The target was a bacterial helix-turn-helix transcriptional regulator. Its site was an almost entirely helical surface, formed by residues from both the early and late parts of the chain.

Target sequence: MDTLDSVFHALSDPTRRAILARLVQGEATVDQIRKPFEMSQPSVSRHLKVLEHAGLISTRIDGTSRPRRIEPAAFAAIEDWLEGYRAVWQANYARLDGVLEDLKQKDDAQ

Starting binder, an 82-residue minibinder: PSKEEARRLLNQAIEVLIDEDLSDEETFEKMVELVEKISEDEERARRVISLARRLAENGNVTMGIIVLYLHFIHSVRKILSQ

In silico complex, binder last:
Amino acid sequence: MDTLDSVFHALSDPTRRAILARLVQGEATVDQIRKPFEMSQPSVSRHLKVLEHAGLISTRIDGTSRPRRIEPAAFAAIEDWLEGYRAVWQANYARLDGVLEDLKQKDDAQ
Amino acid sequence: PSKEEARRLLNQAIEVLIDEDLSDEETFEKMVELVEKISEDEERARRVISLARRLAENGNVTMGIIVLYLHFIHSVRKILSQ
Repeated sequence: MDTLDSVFHALSDPTRRAILARLVQGEATVDQIRKPFEMSQPSVSRHLKVLEHAGLISTRIDGTSRPRRIEPAAFAAIEDWLEGYRAVWQANYARLDGVLEDLKQKDDAQ
Repeated sequence: PSKEEARRLLNQAIEVLIDEDLSDEETFEKMVELVEKISEDEERARRVISLARRLAENGNVTMGIIVLYLHFIHSVRKILSQ
């Protein structure tokens, strides 16, 4: 499940989680996101690209404006995973164990 | 929760997520509270919280936070789309 893995990677950053939550309130341009978060435009743009590559948001073209918005299909897929987690979780639990084991190995090496 | 309450809880989630003074463990517990408050299905919320706690106890609090966050966002979006 490549899409789920990329979603978890994209949301490992708390700033990206906050930006995504802001987009749930309503679509927003880079500038509308940048100012309340007190971030530079390049920094916000980098976070938005990560969220878009993970499929969590999309860009709408409205003249010269390019607001970002939540991609509902991504969240439907995620909820299906959570809803049927007995079967999907069991099938994907080895993947989660591998991620946890990798993190423990890094902690031991440090 | 009403649409207005869901928006208020979403604002609270944003404040939690941008607060650089919170540890991951503190963020986790605040996200549990938000999941409980947005819940329209207590049993489903309990299962999601239980999964998140197991992930956190196995050494990755961040994975637990993400699970709580995703369920929370789905719940808010569902209410706001009604």

The site included nonpolar target residues such as F8, L11, A21, V24 and F75, along with charged ones such as R17, R22, E79 and E83. The binder met it with helices 1, 3 and 4. All structures and outcomes were computed rather than measured, with each mutation judged by how a prediction model rated the interface. Each variant was compared with its parent, the best design up to that point.

T62E, in binder helix 4, made predicted binding much weaker. The threonine had rested against target S12, and with glutamate the model could not place the binder reliably. A longer, charged side chain may have been hard to accommodate so close to the target helix. The starting design remained the parent.

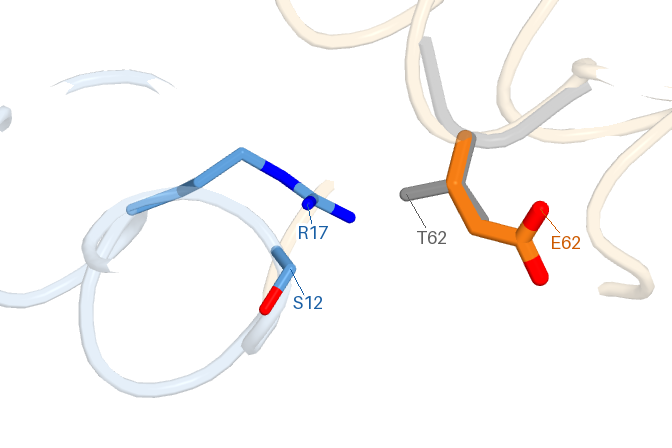
T62E laid onto the parent's pose, with the old side chain in gray, the new one in orange, and target S12 and R17 in blue. Throughout, dashed lines are the polar contacts of just the one model drawn; a bond that most other predictions lack is treated as absent in the text.

With I14E, in helix 1, predicted binding was far weaker. The parent's isoleucine lay against target A21 and R22, whereas the variant had no dependable bound arrangement. Although glutamate can pair with arginine, the cost of putting a charge against the methyl group of A21 probably outweighed any such attraction.

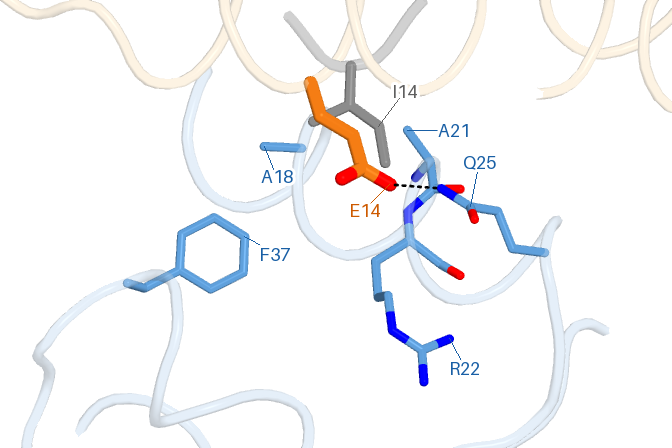
I14E beside target A18, A21, R22, Q25 and F37.

The helix 4 mutation V76F gave much weaker predicted binding. Valine had only grazed target V24, yet replacing it left the binder's placement uncertain. A light contact need not mean spare room, and the rigid phenyl ring may have crowded either the target or the binder's own helices.

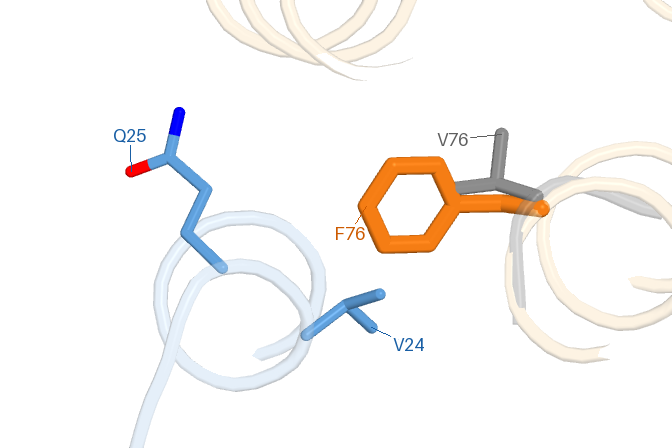
V76F on the parent's pose, near target V24 and Q25.

Predicted binding was weaker for I14V. Valine kept the contact with target A21 but no longer reached R22, while elsewhere binder R54 gained a contact with target Y93. Valine is one carbon smaller than isoleucine, so this result and I14E together suggested that the position needed both nonpolar character and sufficient reach.

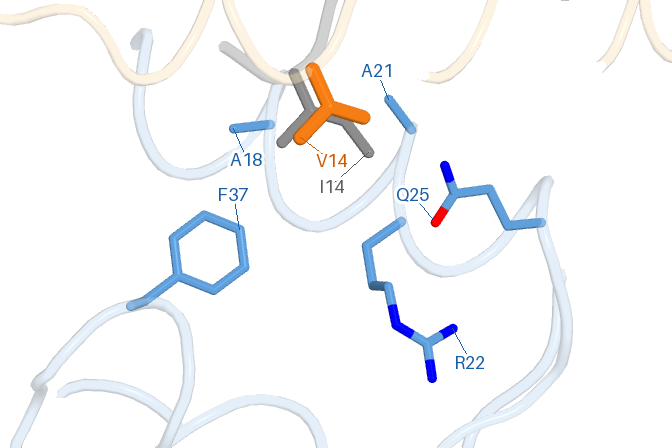
I14V with target A21, R22 and their neighbours.

L80E, toward the end of helix 4, left predicted binding far weaker. The leucine had made only a glancing contact with target V24, and no convincing complex emerged with glutamate. That contact alone hardly explained the size of the loss, though leucine may have sheltered a nonpolar edge or supported the binder's fold.

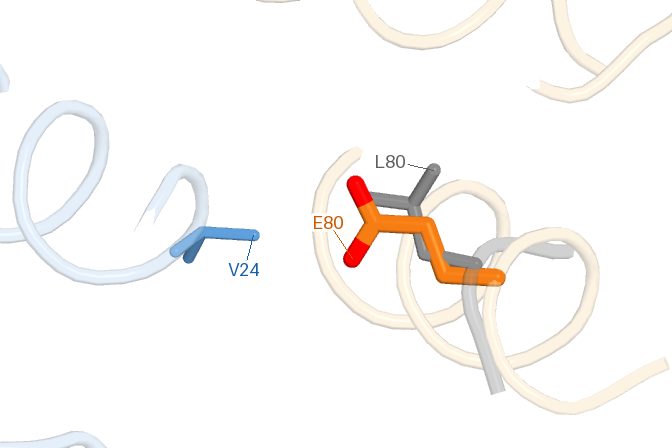
L80E on the parent's pose, next to target V24.

For Y69W, in the middle of helix 4, predicted binding was much weaker. Tyrosine had nestled among target L11, R17 and L20 and hydrogen bonded to the backbone of R17 and A21. The variant could not be positioned with confidence. Tryptophan is broader and lacks the hydroxyl, so it probably matched neither the shape nor the hydrogen bonding of this spot.

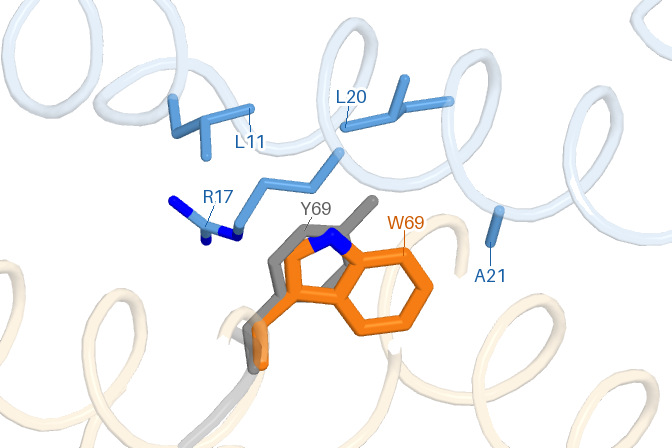
Y69W on the parent's pose, among target L11, R17, L20 and A21.

R77D, also in helix 4, resulted in far weaker predicted binding. Arginine had leaned on target I70, a strand residue, without forming a salt bridge, and the aspartate variant yielded no trustworthy complex. Aspartate lacks arginine's hydrocarbon stem and holds its charge near the backbone, which likely suited this nonpolar patch poorly.

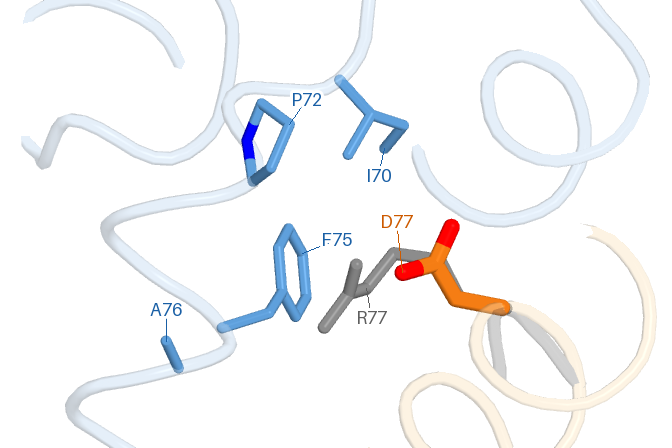
R77D on the parent's pose, facing target I70, P72, F75 and A76.

I18M, in helix 1, made predicted binding stronger. Isoleucine had touched target F37, and methionine kept that contact while adding target A18, although binder L70 lost its contact with target V7. The longer, more flexible side chain seemed better able to span the two nonpolar residues. This variant replaced the starting design as the parent.

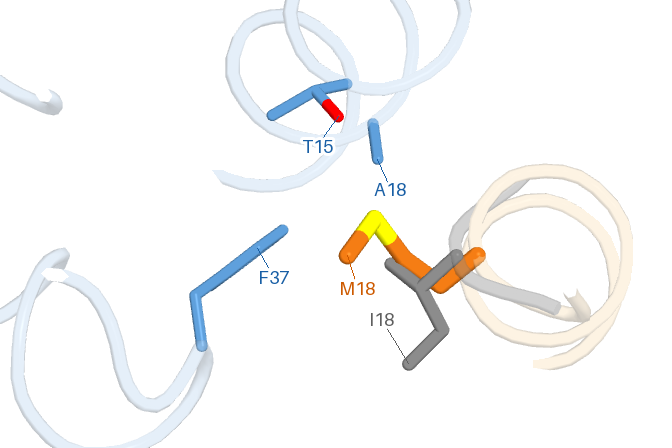
I18M beside target T15, A18 and F37.

At the neighbouring position, L17W gave much weaker predicted binding. Leucine had sat against target R17 and A18, and with tryptophan the model found no reliable way to seat the binder. The double ring was plausibly too large for the space between binder helix 1 and the target helix.

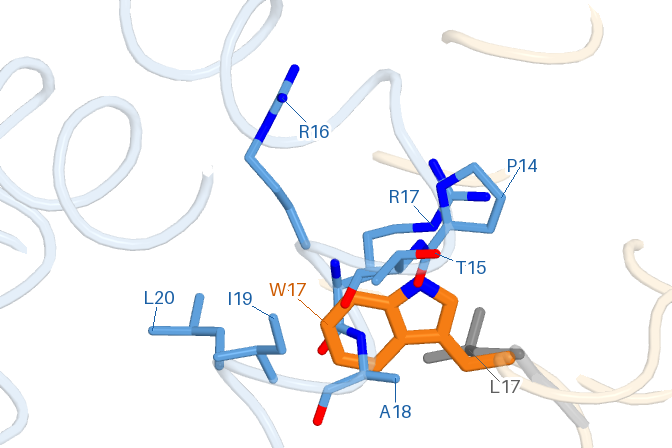
L17W on the parent's pose, along the target stretch from P14 to L20.

Predicted binding became weaker with I66M, in helix 4. Methionine retained isoleucine's contacts with target F8 and L11 and added S12. Elsewhere, binder M18 reached target T15 and binder R77 reached target V24, but binder M63 came away from target F8 and binder N60 from target L100. Binder R44 also stopped packing against target E83 and lay near the like charge of target R86. The longer side chain may have unsettled the surrounding fit.

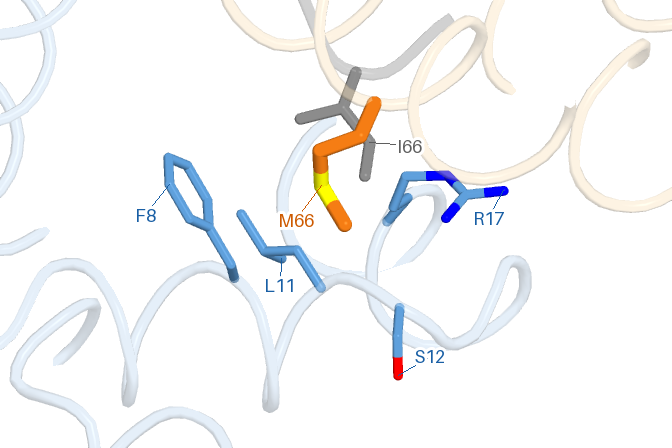
I66M with target F8, L11, S12 and R17.

The I66T variant showed far weaker predicted binding. Threonine still touched target F8 and L11 and even hydrogen bonded to the L11 backbone, while the packing of binder R44 on target E83 and of binder N60 on target L100 disappeared. The new bond apparently did not repay the loss of nonpolar bulk. Both mutations here pointed to a preference for isoleucine's size and branched hydrocarbon shape, and the parent kept I66.

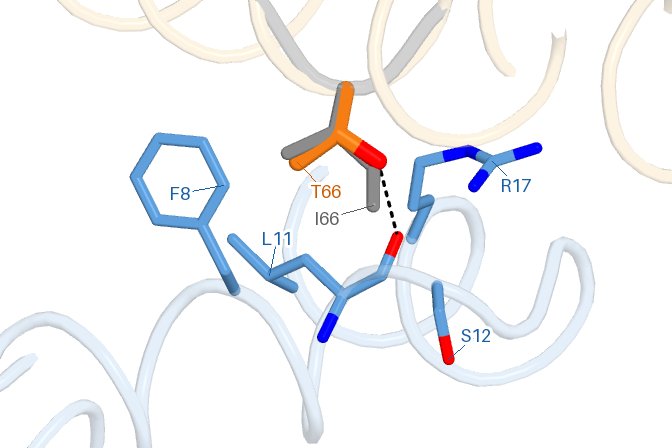
I66T near target F8, L11, S12 and R17, with the parent laid onto the variant's pose.

L10P, in helix 1, made predicted binding much weaker. Leucine had covered target A21, V24 and Q25, and the proline variant had no well-defined placement. Proline offers less side chain to pack and lacks the backbone NH that a helix uses for hydrogen bonding, so lost contacts and a distorted helix could both have contributed.

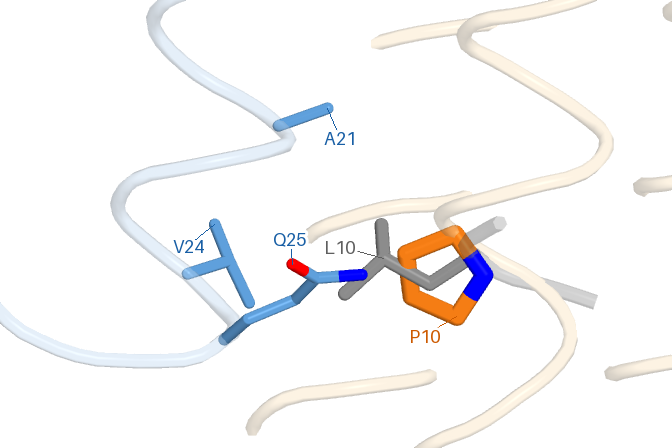
L10P on the parent's pose, opposite target A21, V24 and Q25.

With R77I, predicted binding was stronger. In this parent, arginine only brushed target V24, I70, P72 and F75, whereas isoleucine settled against F75. Binder L70 and H74 also gained contacts with F75 and binder H71 met target E79, while binder N60 lost target L100. Taken with R77D, this suggested that the patch preferred a compact nonpolar side chain to a charged one. R77I was carried forward alongside I18M.

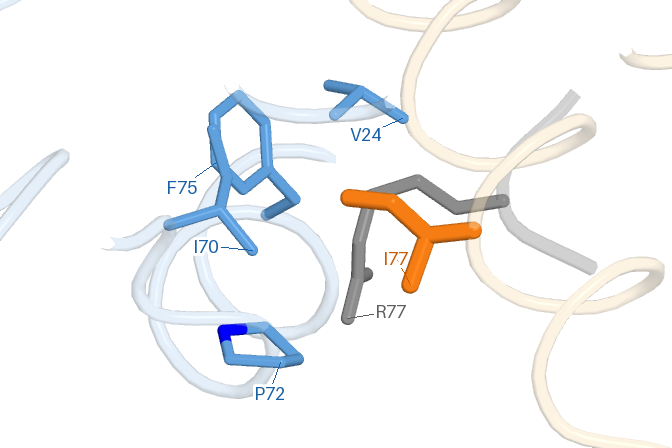
R77I facing target V24, I70, P72 and F75.

R44G, in helix 3, left predicted binding essentially unchanged. Arginine had formed salt bridges with target E79 and E83, and glycine made no consistent contact, although binder I77 picked up target I70. Salt bridges near solvent often contribute little net energy because water solvates the separate charges well, which may have applied here. The parent retained R44.

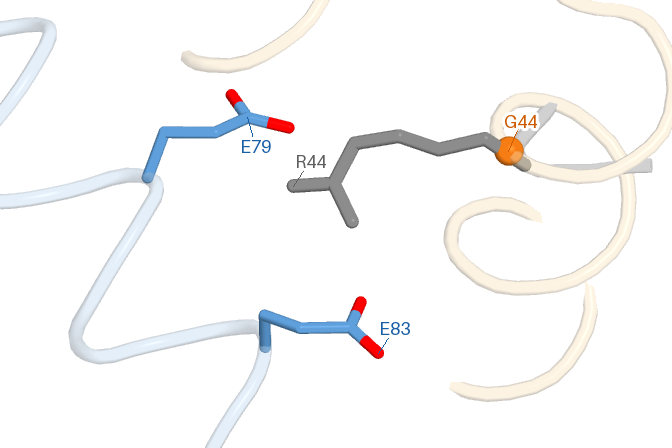
R44G near target E79 and E83.

The helix 1 mutation L17H gave stronger predicted binding. Histidine preserved leucine's contacts with target R17 and A18, added target P14, and hydrogen bonded to R17. In helix 4, binder I65 gained a contact with target R17 and binder I66 with target S12. A small ring with polar nitrogens apparently fitted where tryptophan had not, while offering a bond that leucine's side chain could not make. The parent became L17H+I18M+R77I.

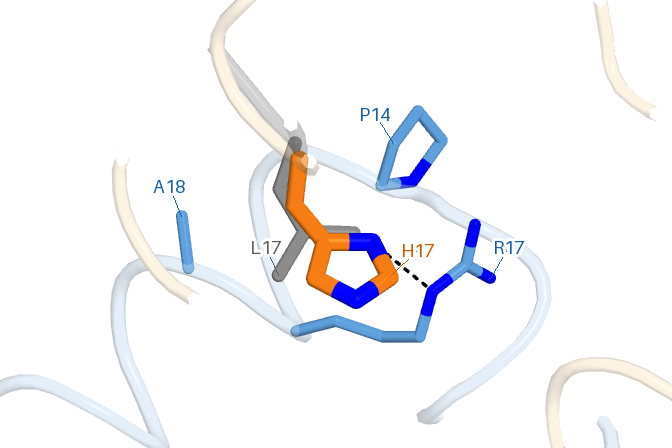
L17H beside target P14, R17 and A18.

For R47N, in helix 3, predicted binding was about the same. Arginine had made a salt bridge with target E83 but also lay against the positively charged target R86. Asparagine kept only the packing against R86. Losing an attraction and a repulsion together may have roughly cancelled out, and the mutation was not adopted.

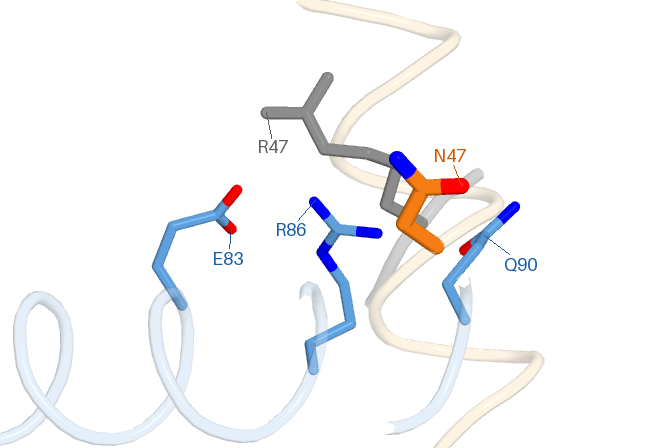
R47N with target E83, R86 and Q90.

The best design overall was L17H+I18M+R77I. Its interface was modelled with confidence, and its predicted binding was much stronger than that of the starting design.

Final sequence: PSKEEARRLLNQAIEVHMDEDLSDEETFEKMVELVEKISEDEERARRVISLARRLAENGNVTMGIIVLYLHFIHSVIKILSQ

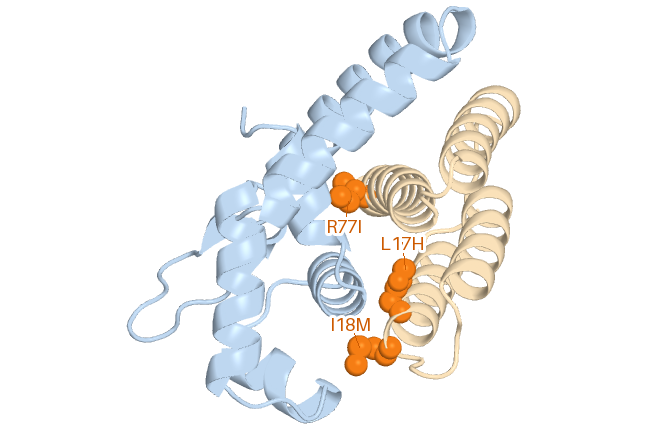
The whole final complex, with the target in pale blue, the binder in pale orange, and the side chains changed by L17H+I18M+R77I as orange spheres.

The predictions favored a closely fitted, mostly nonpolar face on binder helix 4. This meant isoleucine at 66 against target F8 and L11, tyrosine at 69 with its hydrogen bonds to the target backbone, and isoleucine at 77 against target F75. Binder L70 and I73 completed that face but were not varied. On helix 1, the preferred residues were leucine at 10 and isoleucine at 14 around target A21, a modestly sized, hydrogen-bonding histidine at 17 beside target R17, and a flexible methionine at 18 spanning target A18 and F37. The helix 3 salt bridges appeared to matter less, since R44 and R47 could each be replaced singly with little predicted effect.

The changes to avoid, according to the predictions, were acidic side chains at binder positions 14, 62, 77 and 80, larger aromatic rings at 17, 69 and 76, and proline at 10. Even valine at 14 or methionine at 66 weakened predicted binding, and polar threonine at 66 weakened it greatly, so the modelled interface favored matching side-chain shape as well as nonpolar character.